The site on this target, a DUF6504 domain-containing protein from unclassified Anaerolineae, poses a mixed chemical problem. It is built mostly of β-strands, where leucine, valine and phenylalanine side chains lie beside charged and hydroxyl-bearing ones. A nanobody has to cover the nonpolar surface while leaving the polar groups with partners or access to water.

Target sequence: MTSVEYRELVTVVPLTCGKLPLEFTWRGRRHRVRSVESFHTETKSHRNGVIQRRFFRLRTASGMRCLLSQEVERETWHLEKVLINQGGVR

Starting nanobody: QVQLVESGGGLVQSGDSLRLSCTASGRTSSILSMGWYRQAPGKRRELVADIFIDGSTNYADSVKGRFTISRDNTKDTVYLQMNSLKPEDTAVYYCNAHTWNPEYDYWGKGTQVTVSS

Computed backbone of the complex, before any changes:
């Protein structure tokens, strides 16, 4: 699997009661989430407490596969990387 | 399809404890997370606590240190242990579940918690 790392802030909408990314805006373009393919949490102990990030591997309606992260305490989201299918290399 | 049934609400006095239960049925293997939300009259529904399939939890600031979310070994039932209850905890408490498809979330009918001073 090949990937391109971005680590860019994104806006997740609608941000209502749920905590799942239903849609996100990246570089001015909206991406609707079709499914969550995998999930994991990273927890880092810090002198000021615990930093918890939730990682969602997503498939969008357009077929893009990407890794989004949420910093839980700050409720901020980043697009960590875009995954390129292994079959896409010639 | 997932169904959620809450139990354990009631009327208690300030300082008391309550334990809420939520049992999921149906296609429970599709559940990514479960959680508790609450809604007081005139207020928006707010997250109280959630738990994801990897065991990670999150809490609203207003309940940290007082409330604990947990899950049984089957992952079909979640609990909310509510200690040191305050009148401001008075609300209808709703169980919620999200699946791997974020377009589908499921809600219980809610259970009333009333805390008298």
């Amino acid at each position: 699997m090949t990937s391109v790392e971005y680590r860019e802030l994104v806006t997740v909408v609608p941000l209502t009661c749920g905590k799942l990314p239903l849609e996100f805006t990246w570089r001015g373009r909206r991406h609707r989430v079709r499914s969550v393919e995998s999930f994991h949490t990273e927890t880092k102990s810090h002198r000021n407490g615990v930093i918890q990030r939730r990682f969602f591997r997503l498939r969008t309606a357009s077929g893009m596969r990407c890794l989004l992260s949420q910093e839980v305490e700050r409720e901020t989201w980043h697009l960590e990387k875009v995954l390129i299918n292994q079959g896409g290399v010639r | 399809q997932v169904q959620l049934v809450e139990s354990g609400g009631g009327l208690v006095q300030s300082g008391d404890s309550l334990r809420l239960s939520c049992t999921a049925s149906g296609r429970t293997s599709s559940i990514l997370s479960m959680g508790w939300y609450r809604q007081a009259p005139g207020k928006r529904r707010e997250l109280v606590a959630d738990i994801f399939i990897d065991g990670s939890t999150n809490y609203a600031d207003s309940v940290k240190g007082r409330f604990t979310i947990s899950r049984d070994n089957t992952k079909d039932t979640v609990y909310l242990q509510m200690n040191s209850l305050k009148p401001e905890d008075t609300a209808v408490y709703y169980c919620n579940a999200h699946t791997w498809n974020p377009e589908y979330d499921y809600w219980g009918k809610g259970t009333q918690v009333t805390v008298s001073s």

Every structure and binding effect described here is predicted by computation, not measured. Each step mutates the template, meaning the best design so far. Residues are numbered sequentially along each chain, not by an antibody scheme.

## Step 1: Asp54 to Gln

Asp54, in the binder's CDR2, rests against target Phe39 and hydrogen-bonds to both the backbone and side chain of Thr41. With Gln here, the design is far inferior by the score and has no reliable pose. A short carboxylate probably fits Thr41 in a way the longer amide cannot.

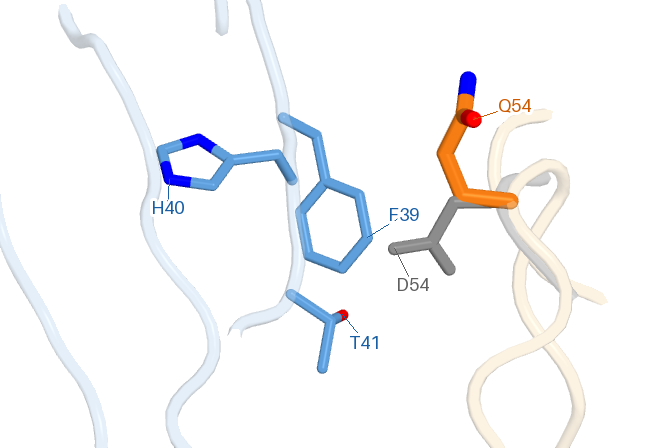
Asp54 to Gln, overlaid on the template's pose near target Phe39, His40 and Thr41, with the old side chain gray, the new one orange and target residues blue. Each close-up shows one of several predicted models, with close polar atoms joined by dashes; only those that persist from model to model count as bonds in the text.

## Step 2: Leu32 to Phe, Ser56 to Gly, His98 to Val

Binder Leu32 touches target Leu20, Val36 and Phe39, Ser56 hydrogen-bonds to target Thr41, and His98 lies against target Leu20. The triple mutant scores as far inferior, and its placement is uncertain. Crowding at position 32 or loss of the serine hydroxyl could contribute, but the effects cannot be separated.

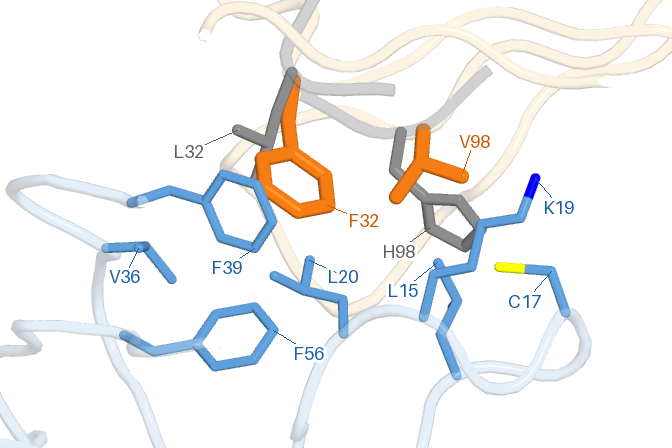
Leu32 to Phe and His98 to Val, with target residues including Leu20, Val36 and Phe39.

## Step 3: Asn58 to Asp, Asn101 to Tyr

In CDR2, Asn58 contacts target Val72, while Asn101 in CDR3 only grazes target Arg34. By the score, this pair is far inferior to the template. No dependable complex emerges. A charge beside nonpolar Val72 may be costly, as may the bulk of the tyrosine.

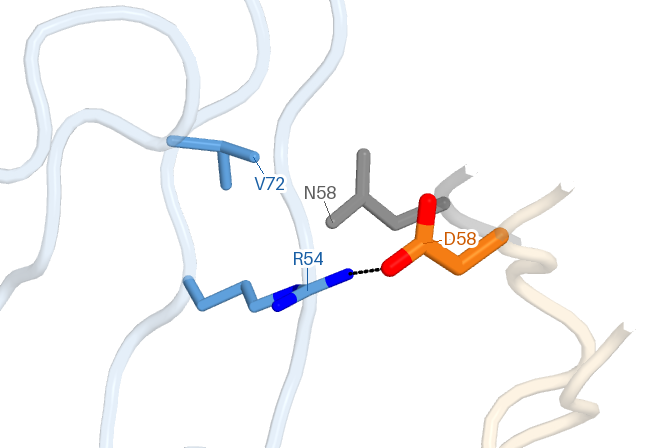
Asn58 to Asp, beside target Arg54 and Val72.

## Step 4: Phe52 to Thr

The ring of CDR2 Phe52 sits among target Leu20, Phe39, Arg54 and Phe56. Threonine proves far inferior by the score, leaving the binder without a convincing pose. A small polar side chain presumably cannot cover this largely hydrophobic patch.

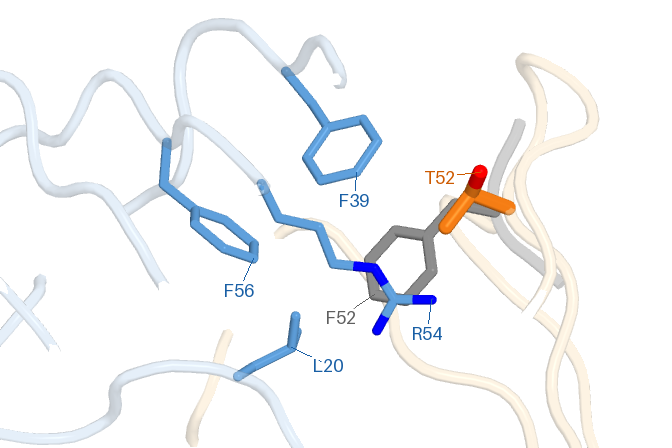
Phe52 to Thr, overlaid on the template's pose, with target Leu20, Phe39, Arg54 and Phe56.

## Step 5: Glu103 to Tyr

Glu103 in CDR3 makes only glancing contact with target Leu22 and Arg32. The mutant is inferior by the score. Its tyrosine reaches target Leu15, Leu20, Pro21, Val33 and Val36 and hydrogen-bonds to the Pro21 backbone. However, binder Trp100 loses its backbone hydrogen bond to target Val36 and its contact with Phe39, and binder Pro102 leaves target Leu20. The new contacts seem to displace more valuable ones.

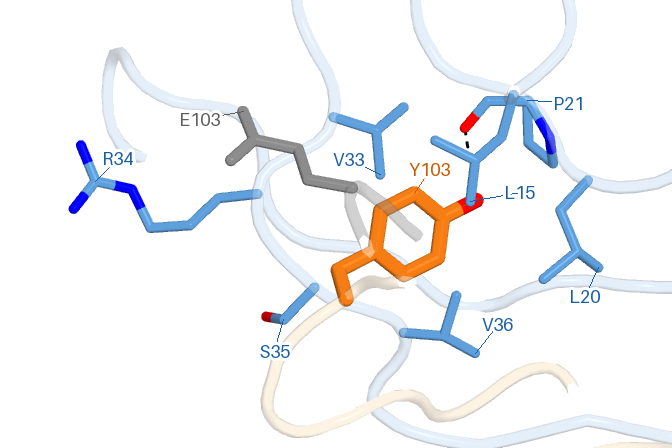
Glu103 to Tyr, with the template overlaid on the new pose, near target Leu15, Leu20, Pro21, Val33 and Val36.

## Step 6: Phe52 to Trp

Binder Phe52, against target Leu20, Phe39, Arg54 and Phe56, is exchanged for a larger aromatic. The result is superior by the score and becomes the template. Trp52 keeps those partners and adds target Lys19, which also forms a salt bridge with binder Asp50. Binder Asn58 trades target Val72 for a hydrogen bond to Gln52. The indole probably covers the patch more fully.

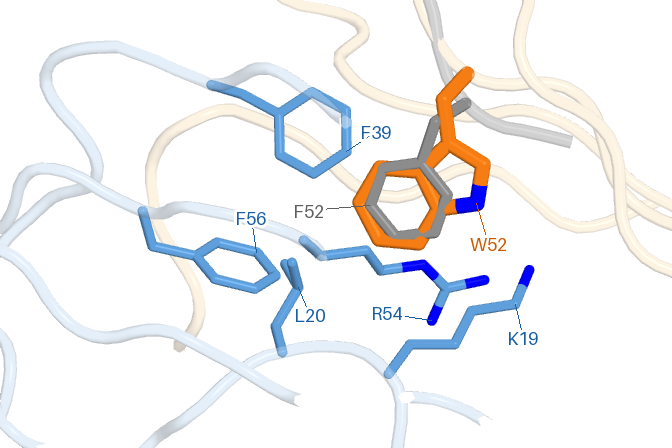
Phe52 to Trp, among target Lys19, Leu20, Phe39, Arg54 and Phe56.

## Step 7: Ile53 to Val, Ser56 to Lys, Trp100 to Tyr

Binder Ile53 brushes target Phe39, Ser56 hydrogen-bonds to target Thr41, and Trp100 lies along the target strand from Val36 to Phe39. Together the mutations are inferior by the score. Val53 changes little, and Lys56 hydrogen-bonds to target Thr43 instead. Tyr100 keeps the backbone bond and packing with target Val36 but loses the rest of the strand. Either that reduced coverage or the lost Thr41 bond could be responsible.

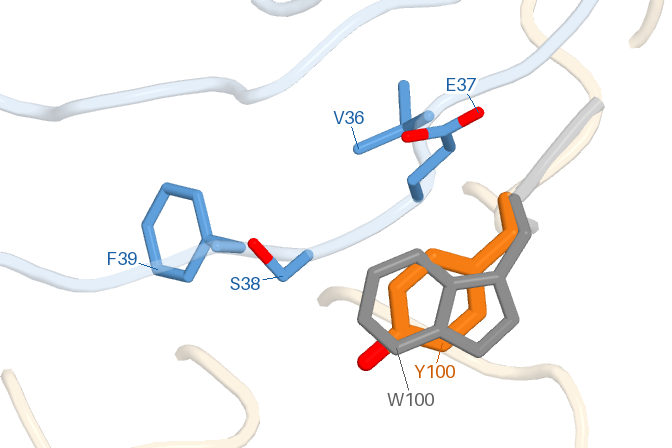
Trp100 to Tyr, along target Val36, Glu37, Ser38 and Phe39.

## Step 8: Leu32 to Phe, Asn58 to His

In this template, Leu32 contacts target Leu20 and Phe39, and Asn58 hydrogen-bonds to target Gln52. The score rates the variant far inferior. Phe32 adds target Val36 and Phe56, while His58 gives up the hydrogen bond and meets target Val72. CDR3 loses contacts from His98 to target Leu20 and from Pro102 to target Ser35. The larger ring at 32 may push that loop aside, though neither mutation is isolated.

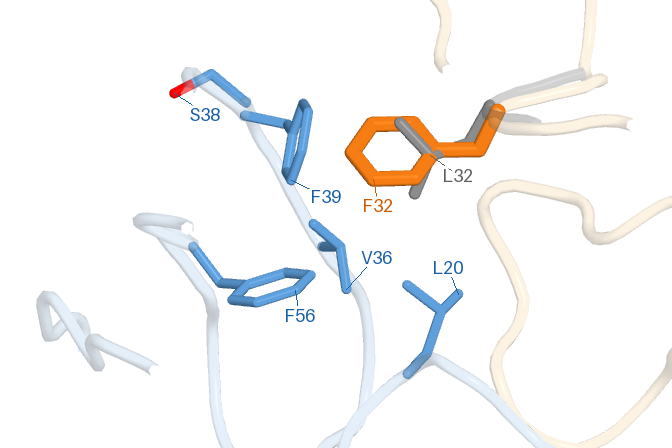
Leu32 to Phe, with target Leu20, Val36, Ser38, Phe39 and Phe56.

## Step 9: Ser56 to Asn

Binder Ser56 both touches and hydrogen-bonds to target Thr41. Asparagine is inferior by the score. It still touches Thr41 but bonds to target Gln52 instead, suggesting that the short hydroxyl's bond to Thr41 is the more useful one.

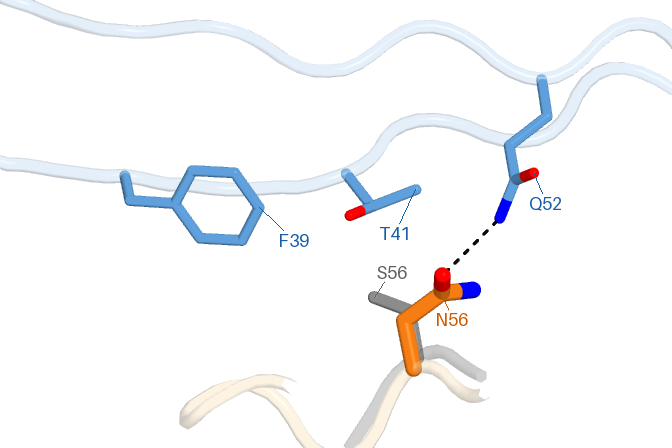
Ser56 to Asn, near target Phe39, Thr41 and Gln52.

## Step 10: Leu32 to Lys

Leu32 in CDR1 nestles against target Leu20 and Phe39. Lysine makes the design far inferior by the score, with no trustworthy placement. The likely cost is burying a charge against nonpolar side chains.

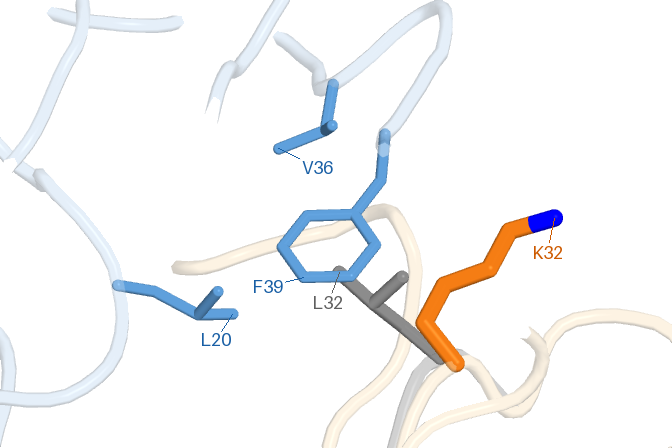
Leu32 to Lys, overlaid on the template's pose, with target Leu20, Val36 and Phe39.

## Step 11: His98 to Gly

His98 in CDR3 leans on target Lys19 and Leu20. Removing its side chain gives a design superior by the score, which is carried forward. Gly98 hardly reaches Leu20, and binder Asn58 loses its bond to target Gln52, so the contacts do not explain the gain. Glycine may relieve crowding or loop strain.

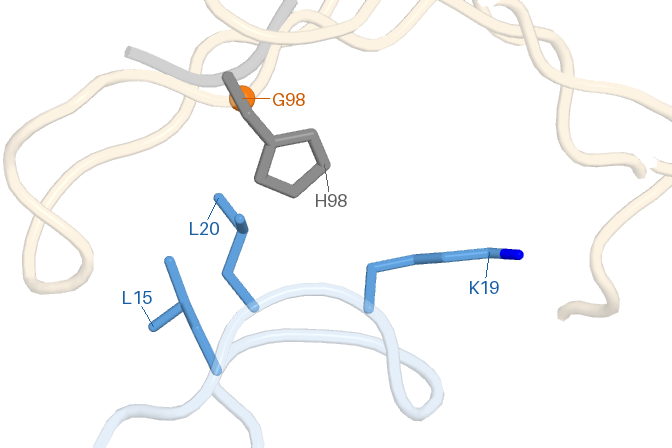
His98 to Gly, beside target Leu15, Lys19 and Leu20.

## Step 12: Asp54 to Glu, Thr99 to Ser, Asn101 to Met

Binder Asp54 touches target Phe39 and hydrogen-bonds to Thr41, whereas CDR3 Thr99 and Asn101 merely skim target Leu20 and Arg34, respectively. This combination is far inferior by the score and yields no reliable pose. As in step 1, extra length at 54 is a plausible cause, although the other mutations may share the blame.

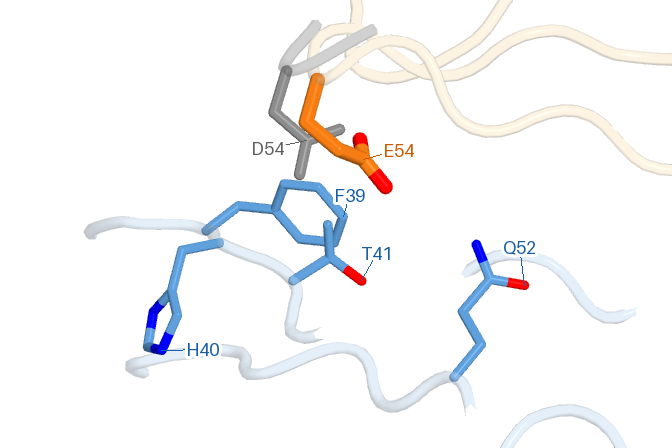
Asp54 to Glu, with target Phe39, His40, Thr41 and Gln52.

## Step 13: Ile53 to Val, Asn58 to Ser

Both binder residues now make only faint contact, Ile53 with target Phe39 and Asn58 with target Arg54 and Val72. By the score the pair is superior, and both enter the template. Val53 remains marginal, while Ser58 hydrogen-bonds to target Arg54. That bond is a plausible source of the gain, but neither mutation is tested alone.

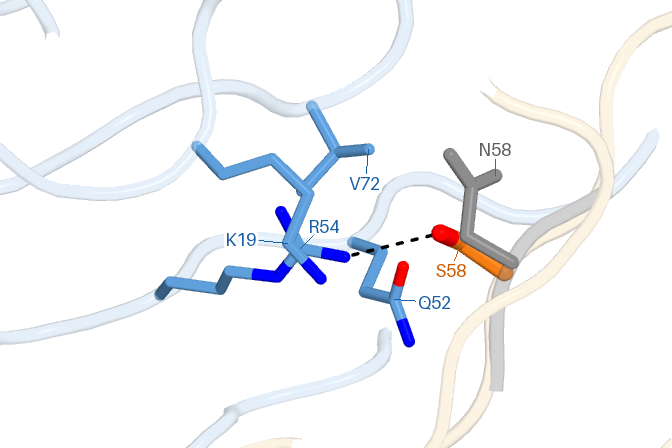
Asn58 to Ser, with target Lys19, Gln52, Arg54 and Val72.

## Step 14: Asp105 to Ser

Asp105 in CDR3 contacts target Leu15 and hydrogen-bonds to Thr16. The mutant is about level by the score, so the template stands. Ser105 has no lasting target contact, and binder Trp107 leaves target Thr16. These interactions apparently contribute little on balance.

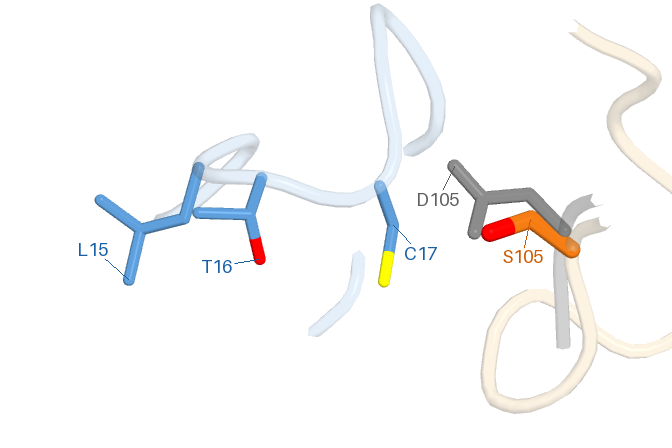
Asp105 to Ser, near target Leu15, Thr16 and Cys17.

## Step 15: Pro102 to Asp

CDR3 Pro102 fits against target Leu22, Val33, Ser35 and Val36. Aspartate is far inferior by the score and makes no persistent contact with the target. A carboxylate probably suits this mostly nonpolar surface poorly, and the loop may also miss proline's rigidity.

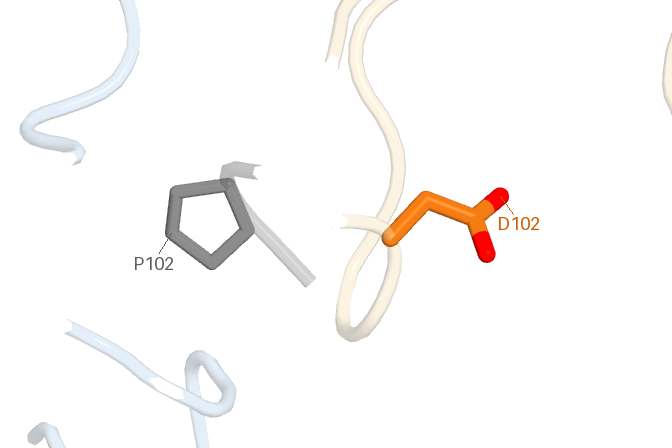
Pro102 to Asp, with the template overlaid on the new pose and no target residue near enough to draw.

## Step 16: Leu32 to Ile, Trp52 to Val, Tyr104 to Asn

Binder Leu32 touches target Val36 and Phe39, Trp52 spans target Lys19, Leu20, Phe39, Arg54 and Phe56, and Tyr104 grazes target Leu15. The variant scores as far inferior and cannot be placed with confidence. Losing the ring at 52 is the likeliest cause, given step 4, though it is not isolated here.

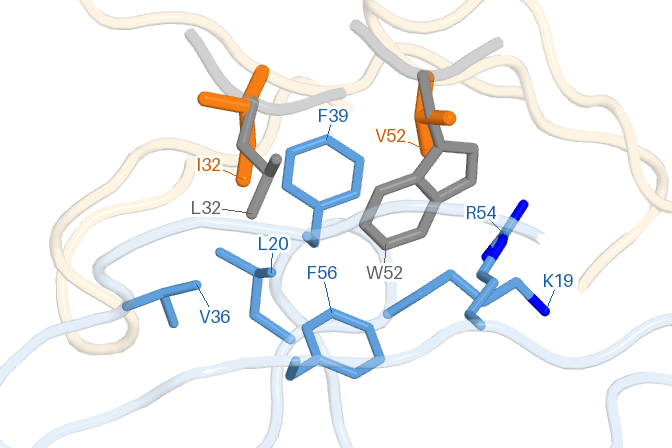
Trp52 to Val and Leu32 to Ile, with target Lys19, Leu20, Val36, Phe39, Arg54 and Phe56.

## Step 17: Ser33 to Phe, Met34 to Val, Asp105 to Ser

In CDR1, Ser33 just reaches target Lys19 and Met34 has no steady target partner; binder Asp105 contacts target Leu15 and Thr16. The combination is superior by the score and is kept. Phe33 lies on target Cys17, Lys19 and Leu20, while Val34 and Ser105 make little or no contact. Binder Asn96 gains target Cys17, and Pro102 leaves target Val36 but forms a backbone hydrogen bond to Thr16. Since Ser105 alone changes little, the new ring probably helps, though its effect cannot be separated from that of Val34.

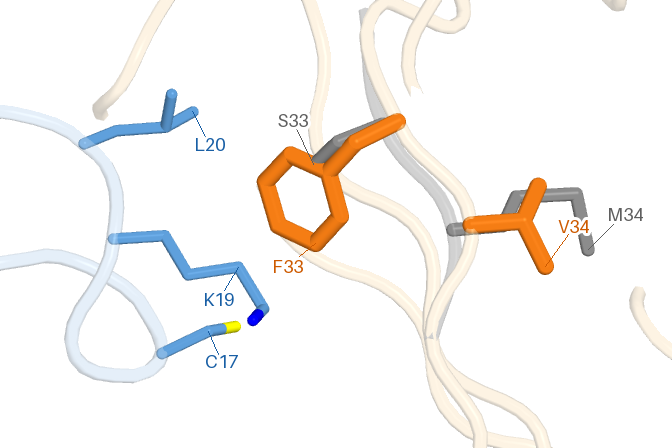
Ser33 to Phe and Met34 to Val, with target Cys17, Lys19 and Leu20.

## What the predictions favor

The best design comes from step 17 and is far superior to the start by the score. It carries Ser33 to Phe, Met34 to Val, Phe52 to Trp, Ile53 to Val, Asn58 to Ser, His98 to Gly and Asp105 to Ser, and its interface is predicted with confidence.

Its sequence: QVQLVESGGGLVQSGDSLRLSCTASGRTSSILFVGWYRQAPGKRRELVADIWVDGSTSYADSVKGRFTISRDNTKDTVYLQMNSLKPEDTAVYYCNAGTWNPEYSYWGKGTQVTVSS

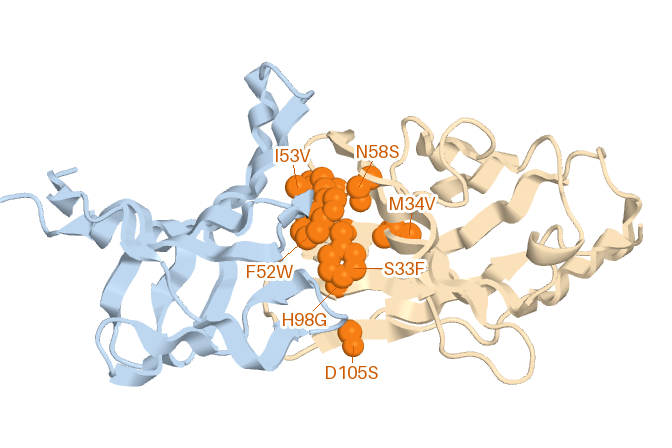
The whole final complex, with the target pale blue, the binder pale orange and side chains that differ from the start as orange spheres.

The predictions favor broad nonpolar cover around target Leu20 and Phe39. On the binder, that means a large aromatic at 52, with Trp the best tried, Leu at 32, and probably Phe at 33. In CDR3 they favor Gly at 98, Pro at 102, and apparently Trp at 100, its backbone paired with target Val36.

Around this core, short polar side chains are preferred: Asp54 and Ser56 for target Thr41, and probably Ser58 for target Arg54. The modelled salt bridges from binder Asp50 to target Lys19 and Arg54, and from binder Lys64 to target Glu73, are untested by mutation. The predictions argue against charge at binder positions 32 and 102, a small residue at 52, longer side chains at 54 and 56, and added bulk that wins contacts at the expense of those made by Trp100 and Pro102.